# Side-chain substitutions in a minibinder against bL17m

The target was large ribosomal subunit protein bL17m from Geodia barretti, possibly a single domain of it.

Target sequence: MRHGWKFRRLGRDTVHRRALLKNLATALIKHERIVTTLAKAKELRRVGDKMITLGKRNTPGSRAEAECWMREHSLVPKLFGELSLRYEGRAGGYTRLLHIPNRVGDNAKMAVVELVDNS

Starting minibinder: QSEYAPDGRPTPAAYRQLMRELRADLREAGRAMAEAGSPEERARAQREYVEKVFRRIDERRRRQ

Backbone model:
């Protein structure tokens, strides 16, 4: 049991984890699909769905919140224009996850995260 | 039979075929990464694998 160690490292791991999620969220909006570990993919789905929801809401507050997840400001027009219109008729579930073969080396579970097609 | 459900998930049969293909691609990529002489060569092999993953997924989603 790692009593005390877990508490002392939580802040560093949280900052590192958020930075990775910010990079992944940026890539998801930009390329609309990415490959990552299953654990990160599950977190990314929540962030991605939230970002699309913020885009649809399209208020000054929702824009500020969505921009906190972006590394690239140039994606703001895509999120609040193209993607917002694409998903206007969908109430949620803007992302999907597909399991793929485990990574070589560490055998990490891997997944693809994609924005759903608007068909 | 359609190869994916309305929610974009592949059918069980399509998923098994996709996984077979991806495992083969992964073995090839693993060899390339193990033989890479630089971090750049290793990163390229990884990107090529990811591109193949997306291509095979797209091939199975092709509309009937």
């Amino acid at each position: 049991m790692r009593h005390g160690w877990k508490f002392r490292r939580l802040g560093r791991d949280t900052v590192h984890r958020r930075a990775l999620l910010k990079n992944l969220a940026t890539a998801l909006i930009k390329h609309e699909r990415i490959v990552t570990t299953l654990a990160k993919a599950k977190e990314l789905r929540r962030v991605g769905d939230k970002m699309i929801t913020l885009g649809k809401r399209n208020t000054p507050g929702s824009r500020a919140e969505a921009e906190c997840w972006m590394r690239e400001h140039s994606l703001v027009p895509k999120l609040f224009g193209e993607l917002s219109l694409r998903y206007e008729g969908r109430a949620g579930g803007y992302t999907r996850l597909l399991h793929i073969p485990n990574r070589v080396g560490d055998n990490a579970k891997m997944a693809v995260v994609e924005l759903v097609d608007n068909s | 039979q359609s190869e994916y459900a309305p929610d974009g998930r592949p059918t069980p049969a399509a998923y098994r075929q996709l996984m077979r293909e991806l495992r083969a691609d992964l073995r090839e990529a693993g060899r390339a990464m193990a033989e890479a002489g630089s971090p750049e060569e290793r990163a390229r092999a990884q990107r090529e694998y990811v591109e193949k993953v997306f291509r095979r997924i797209d091939e199975r989603r092709r509309r009937q």

Every structure and binding outcome here is a computed prediction, with no affinity measurement behind it.

## The binder's loop and helices near target L98 and I100

G8Y+V53W changed the binder's loop residue G8, which grazed target R96, and V53 in helix 2, which grazed target I100 and V112. The variant was a much poorer predicted binder than the parent sequence, here the starting design. No reliable pose emerged; either large ring may have lacked room.

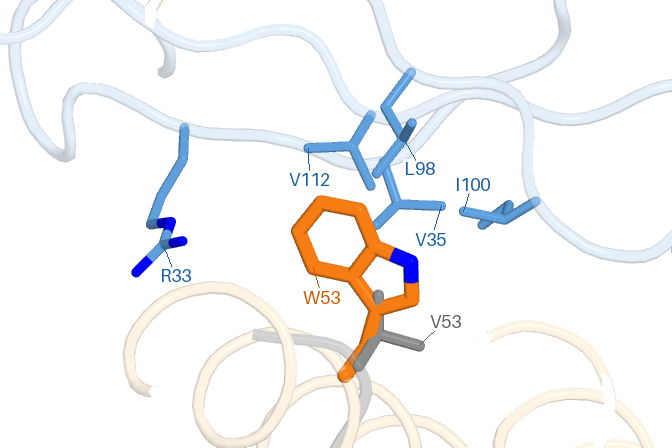
V53W laid onto the parent's pose near target V35, I100 and V112, with the old side chain gray, the new one orange and target residues blue. Throughout, dashed lines are the polar contacts of just the one model drawn; the text goes by what most predictions agree on, which may be fewer bonds.

L22M+Y49W replaced L22 in helix 1, which rested against target I100 and P101, and Y49, which only brushed P101. This gave a poorer predicted binder. M22 and W49 each packed against both target residues, so the contacts do not explain the decline.

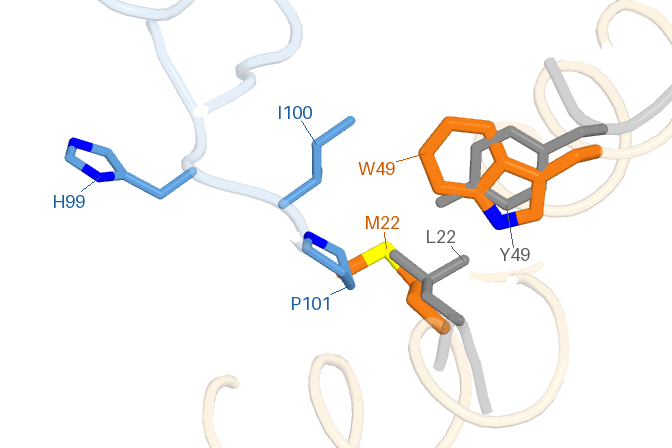
L22M+Y49W beside target H99, I100 and P101.

P10W altered a loop proline lying against target L98. The variant was a better predicted binder and became the parent sequence. W10 kept the same partner, and its broad ring probably covered the hydrophobic leucine more fully.

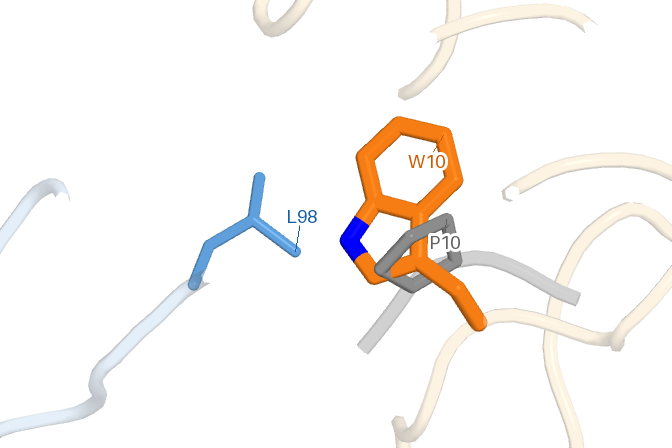
P10W beside target L98.

## Helix contacts across the target's strands and loop

Y15F+L22S changed two helix 1 residues: Y15, which packed against target L98 and hydrogen-bonded to the H99 backbone, and L22, the partner of target I100 and P101. A much poorer predicted binder resulted. In a shifted pose, F15 lay against H99 and I100, S22 scarcely reached P101, and binder R23 left P101. Losing the tyrosine hydroxyl, the leucine's bulk or both could be responsible.

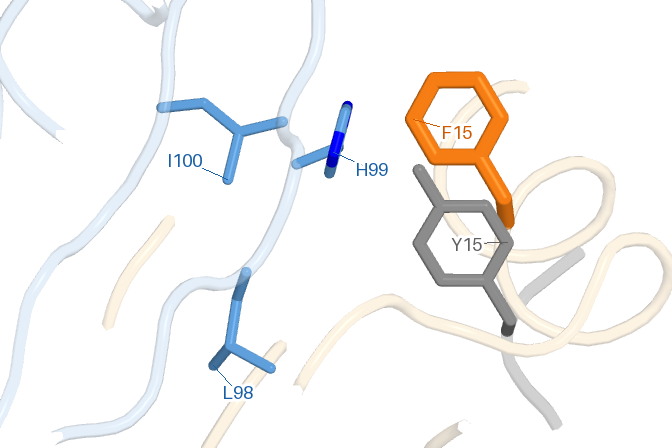
Y15F beside target L98, H99 and I100.

V53R put a long, charged side chain where valine had lightly touched target I100 and V112. It made a far poorer predicted binder, with no dependable pose. Arginine plausibly suited these nonpolar neighbours in neither size nor charge.

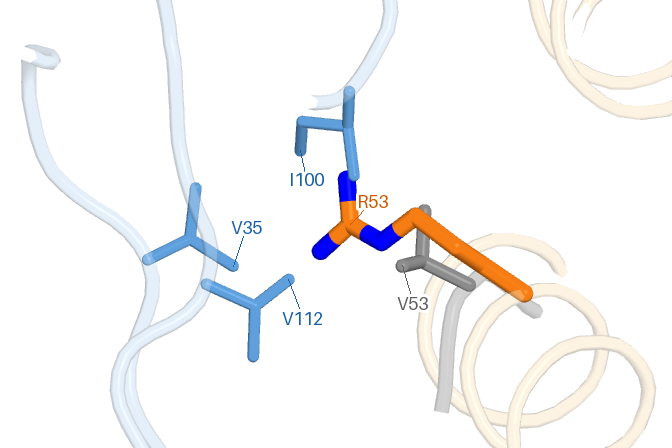
V53R near target V35, I100 and V112.

M33P+F54L changed binder M33, which had no stable target contact, and F54 in helix 2, which nestled against target R33, I34, V35 and V112. The pair produced a much poorer predicted binder that could not be placed with confidence. Proline may have distorted helix 1, and leucine may have underfilled the aromatic site.

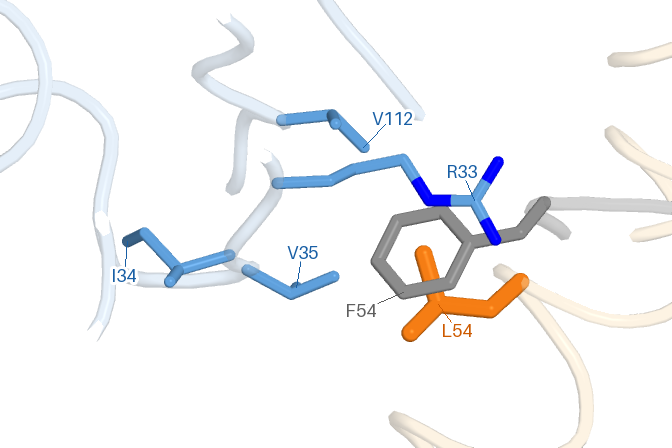
F54L near target R33, I34, V35 and V112.

F54Q+D58N replaced that same phenylalanine and removed the charge of D58, which formed a salt bridge with target R33. This too was a far poorer predicted binder. The pose moved: Q54 touched V35 and hydrogen-bonded to the target backbone at R33 and V35, N58 hardly met R33, and binder R61 lost its salt bridge to target E114. The new hydrogen bonds apparently could not repay the lost packing and charge pairing.

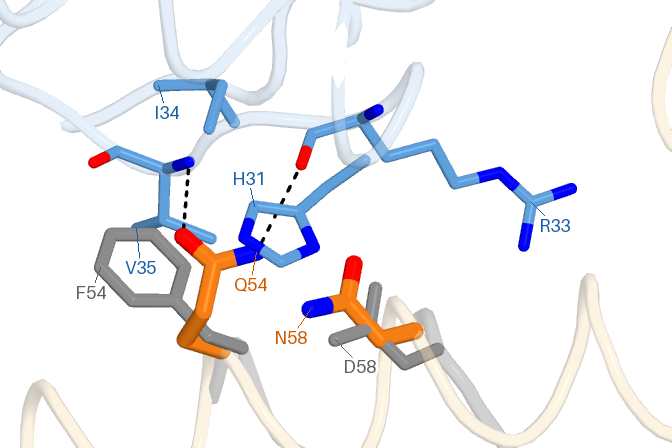
F54Q+D58N near target R33, I34 and V35, with the old binder laid onto the new pose.

## Helix 1 along target L98 to V104

L26Y enlarged a leucine that leaned on V104 in the target's loop. The variant was a much poorer predicted binder. Y26 packed against target R103 and V104 and hydrogen-bonded to the V104 backbone, so the contacts alone offer no explanation.

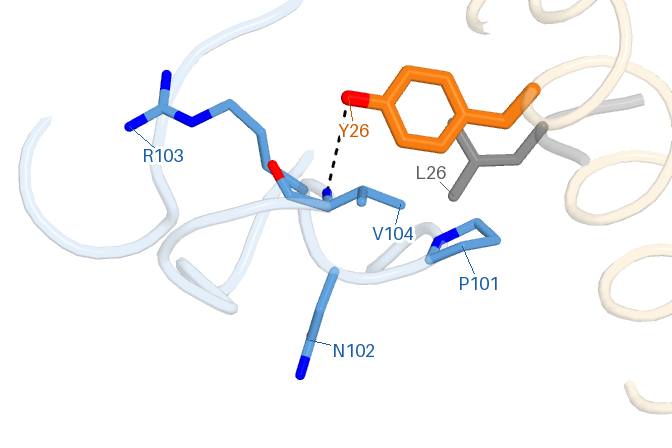
L26Y beside target P101, R103 and V104.

M19E introduced an acid where methionine had covered target I100 and P101. The outcome was a far poorer predicted binder. E19 only skimmed P101, and as the pose shifted, binder Y15 came off L98 and R23 off P101. A carboxylate was probably ill suited to this nonpolar patch.

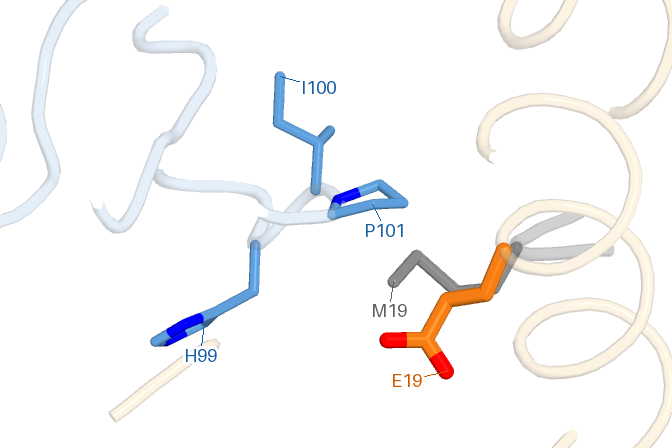
M19E near target H99, I100 and P101.

Y15R+F54A removed the rings that sat against target L98 and against the target's R33–V35 stretch and V112. It yielded a much poorer predicted binder with no trustworthy pose. Both aromatic contacts were probably valuable, though their shares could not be separated.

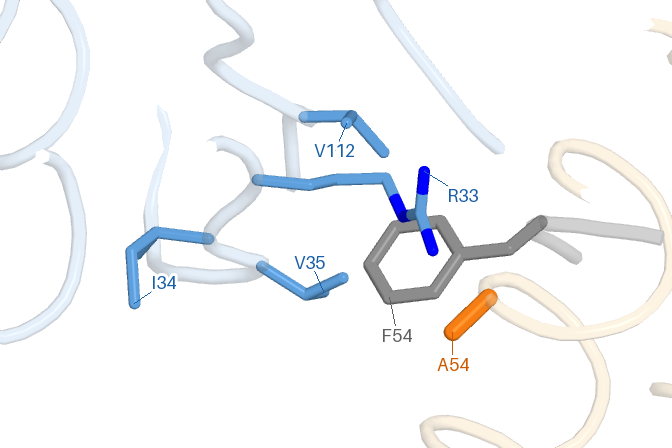
F54A near target R33, I34, V35 and V112.

L26F placed a ring without a hydroxyl at the leucine touching target V104. Here the result was a far poorer predicted binder, and the pose was uncertain. Together with L26Y, this suggested that the position accommodated a branched aliphatic side chain better than a rigid ring.

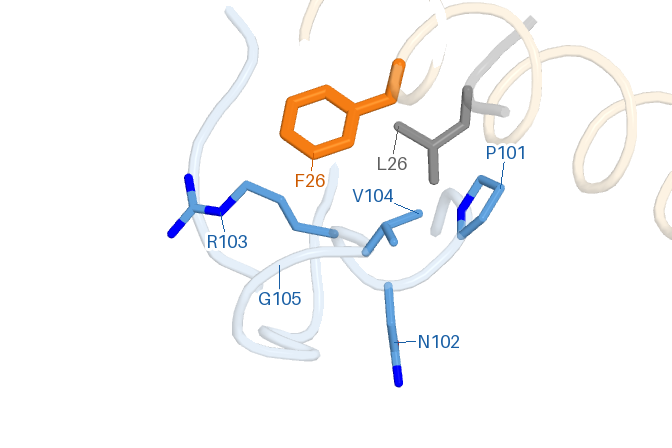
L26F near target P101, R103 and V104.

R23M exchanged an arginine that lay against target P101 for an uncharged chain. The variant was a poorer predicted binder. M23 still packed against P101, leaving the cause unclear.

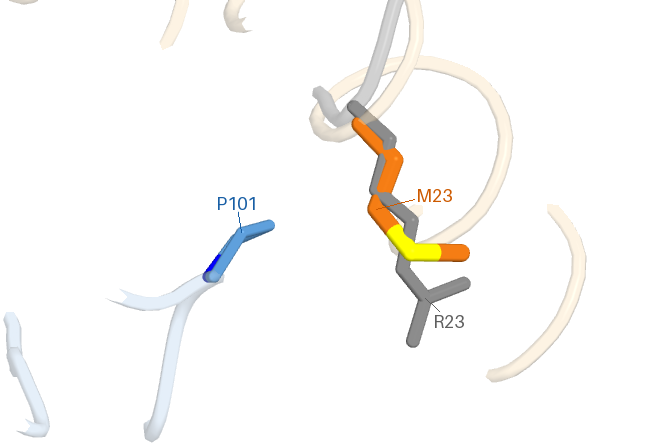
R23M beside target P101.

## Helix 2 on the target's strands, with partners in helix 1

I57E put a charge in place of an isoleucine resting on target L98. That made a much poorer predicted binder. The pose shifted, and E57 sat near target E114, so repulsion between the acids likely compounded the loss of hydrophobic packing.

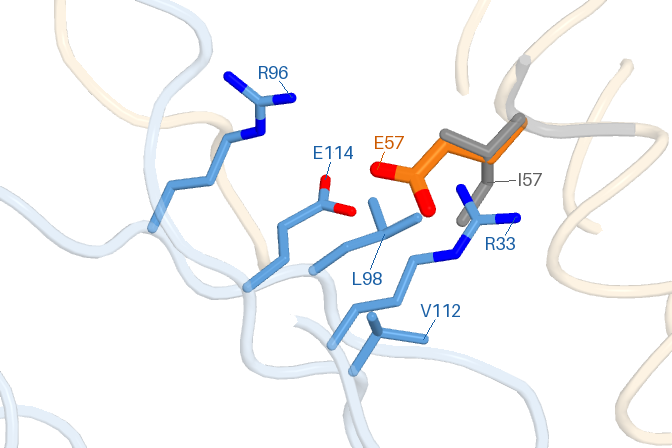
I57E near target L98, V112 and E114.

M19L+F54Y made conservative substitutions at the methionine on target I100 and P101 and the phenylalanine on target R33–V35 and V112. The variant was a roughly equivalent predicted binder, and the parent sequence was retained. L19 kept both partners, while Y54 packed against R33 and V35 and hydrogen-bonded to the backbone of R33 and I34. In the altered pose, binder D7 paired with target R96, but L26 left V104. Preserving hydrophobic character at 19 and a ring at 54 may explain the tolerance.

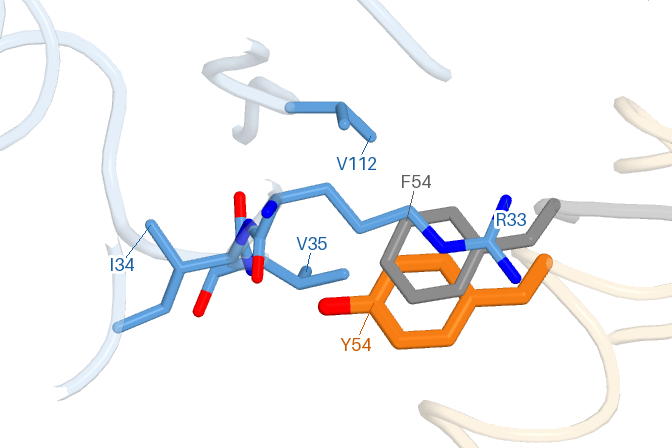
F54Y beside target R33, I34, V35 and V112.

Y15M+F54L substituted nonaromatic side chains for the tyrosine at target L98 and H99 and the phenylalanine at target R33–V35 and V112. It proved a far poorer predicted binder. L54 kept most of its partners, but M15 only grazed target H99 to P101 and made no hydrogen bond. The pose changed, taking binder M19 and L22 off I100. Hydrophobicity alone seemed insufficient at one or both positions.

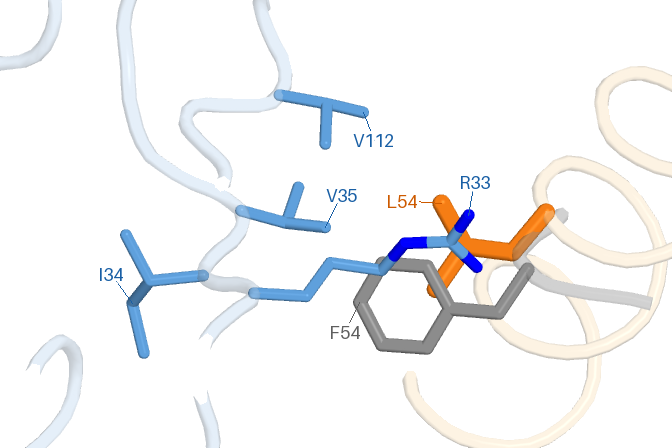
F54L beside target R33, I34, V35 and V112.

Y15T+I57L shortened the tyrosine and reshaped the isoleucine, both neighbours of target L98. A much poorer predicted binder came of it. L57 packed against L98 and V112, whereas T15 made no lasting contact, and binder R23 and L26 lost their hold on the target loop. The tyrosine substitution was the likelier cause, although it was not tested alone.

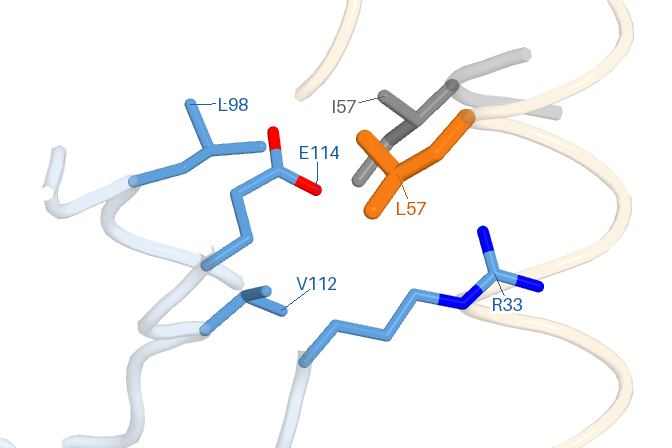
I57L beside target L98 and V112.

## The amino-terminal loop and helix 1

P6E+E35R changed binder P6 in the loop and E35 in helix 1, neither of which had a steady target contact. The variant was a better predicted binder and took over as the parent sequence. E6 formed a salt bridge with target R45, binder D7 formed one with target R96, and Y4 settled against target H99. R35 still had no stable partner. Pairing the loop's acids with target arginines is a plausible explanation, but an indirect contribution from E35R cannot be excluded.

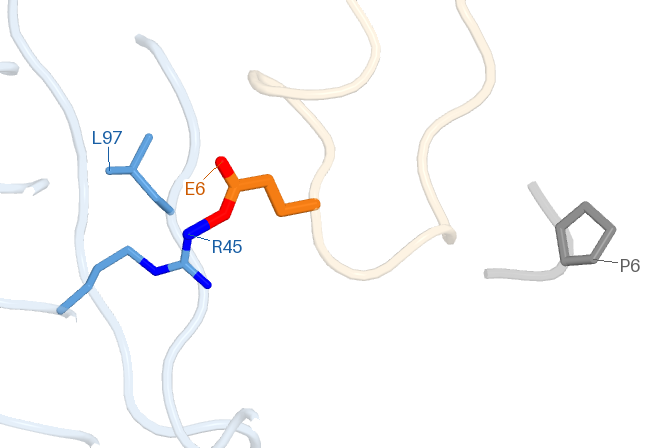
P6E near target R45 and L97, with the old binder laid onto the new pose.

M19Q swapped the methionine on target I100 and P101 for a neutral polar residue of similar length. This was a poorer predicted binder. Q19 hydrogen-bonded to the target H99 backbone instead of packing, and the salt bridges from E6 and D7 disappeared. Like M19E, it suggested that this site preferred a nonpolar side chain.

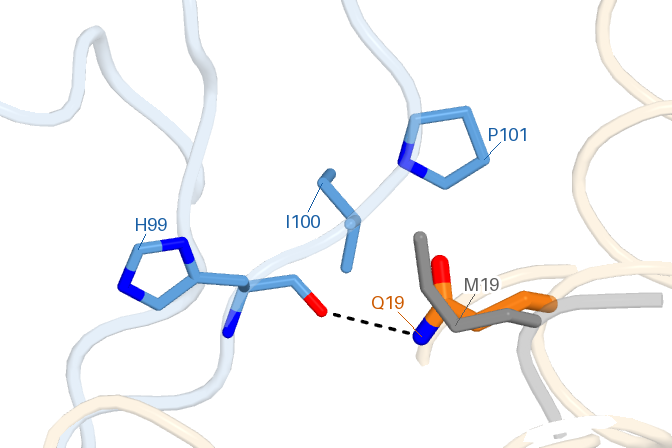
M19Q beside target H99, I100 and P101.

## The complete interface

The best design carried P6E+P10W+E35R. It was a far better predicted binder than the starting design, with a confidently modelled interface.

Final sequence: QSEYAEDGRWTPAAYRQLMRELRADLREAGRAMARAGSPEERARAQREYVEKVFRRIDERRRRQ

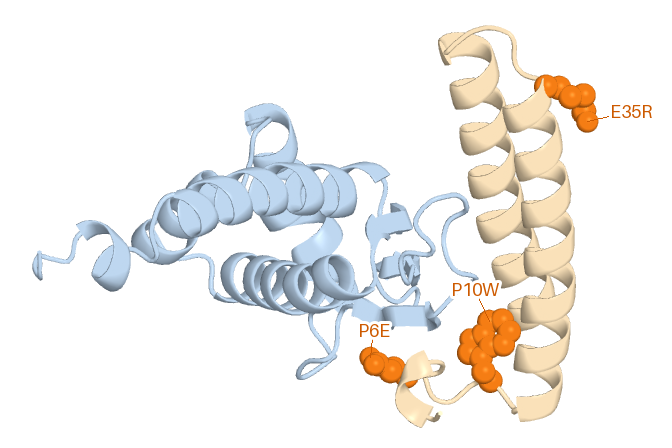
The final complex, with the target pale blue, the binder pale orange and side chains that differ from the start shown as orange spheres.

The predictions favor hydrophobic coverage of the target's L98, I100, P101 and V104. On the binder, that meant tryptophan at 10, a nonpolar chain at 19, leucines at 22 and 26, and an aliphatic residue at 57. They also favor tyrosine at 15, hydrogen-bonded to the target H99 backbone, and an aromatic ring at 54 against target R33–V35, although substitutions at those positions were only tried in pairs. Arginine was preferred to methionine at 23.

Around this core, the best model paired binder E6, D7 and D58 with target R45, R96 and R33, respectively, and binder R61 with target E114. The predictions argue against bulky replacements for binder V53, rings at 26, polar residues at 19 and an acid at 57. Extra hydrogen bonds were not enough to make up for lost hydrophobic packing.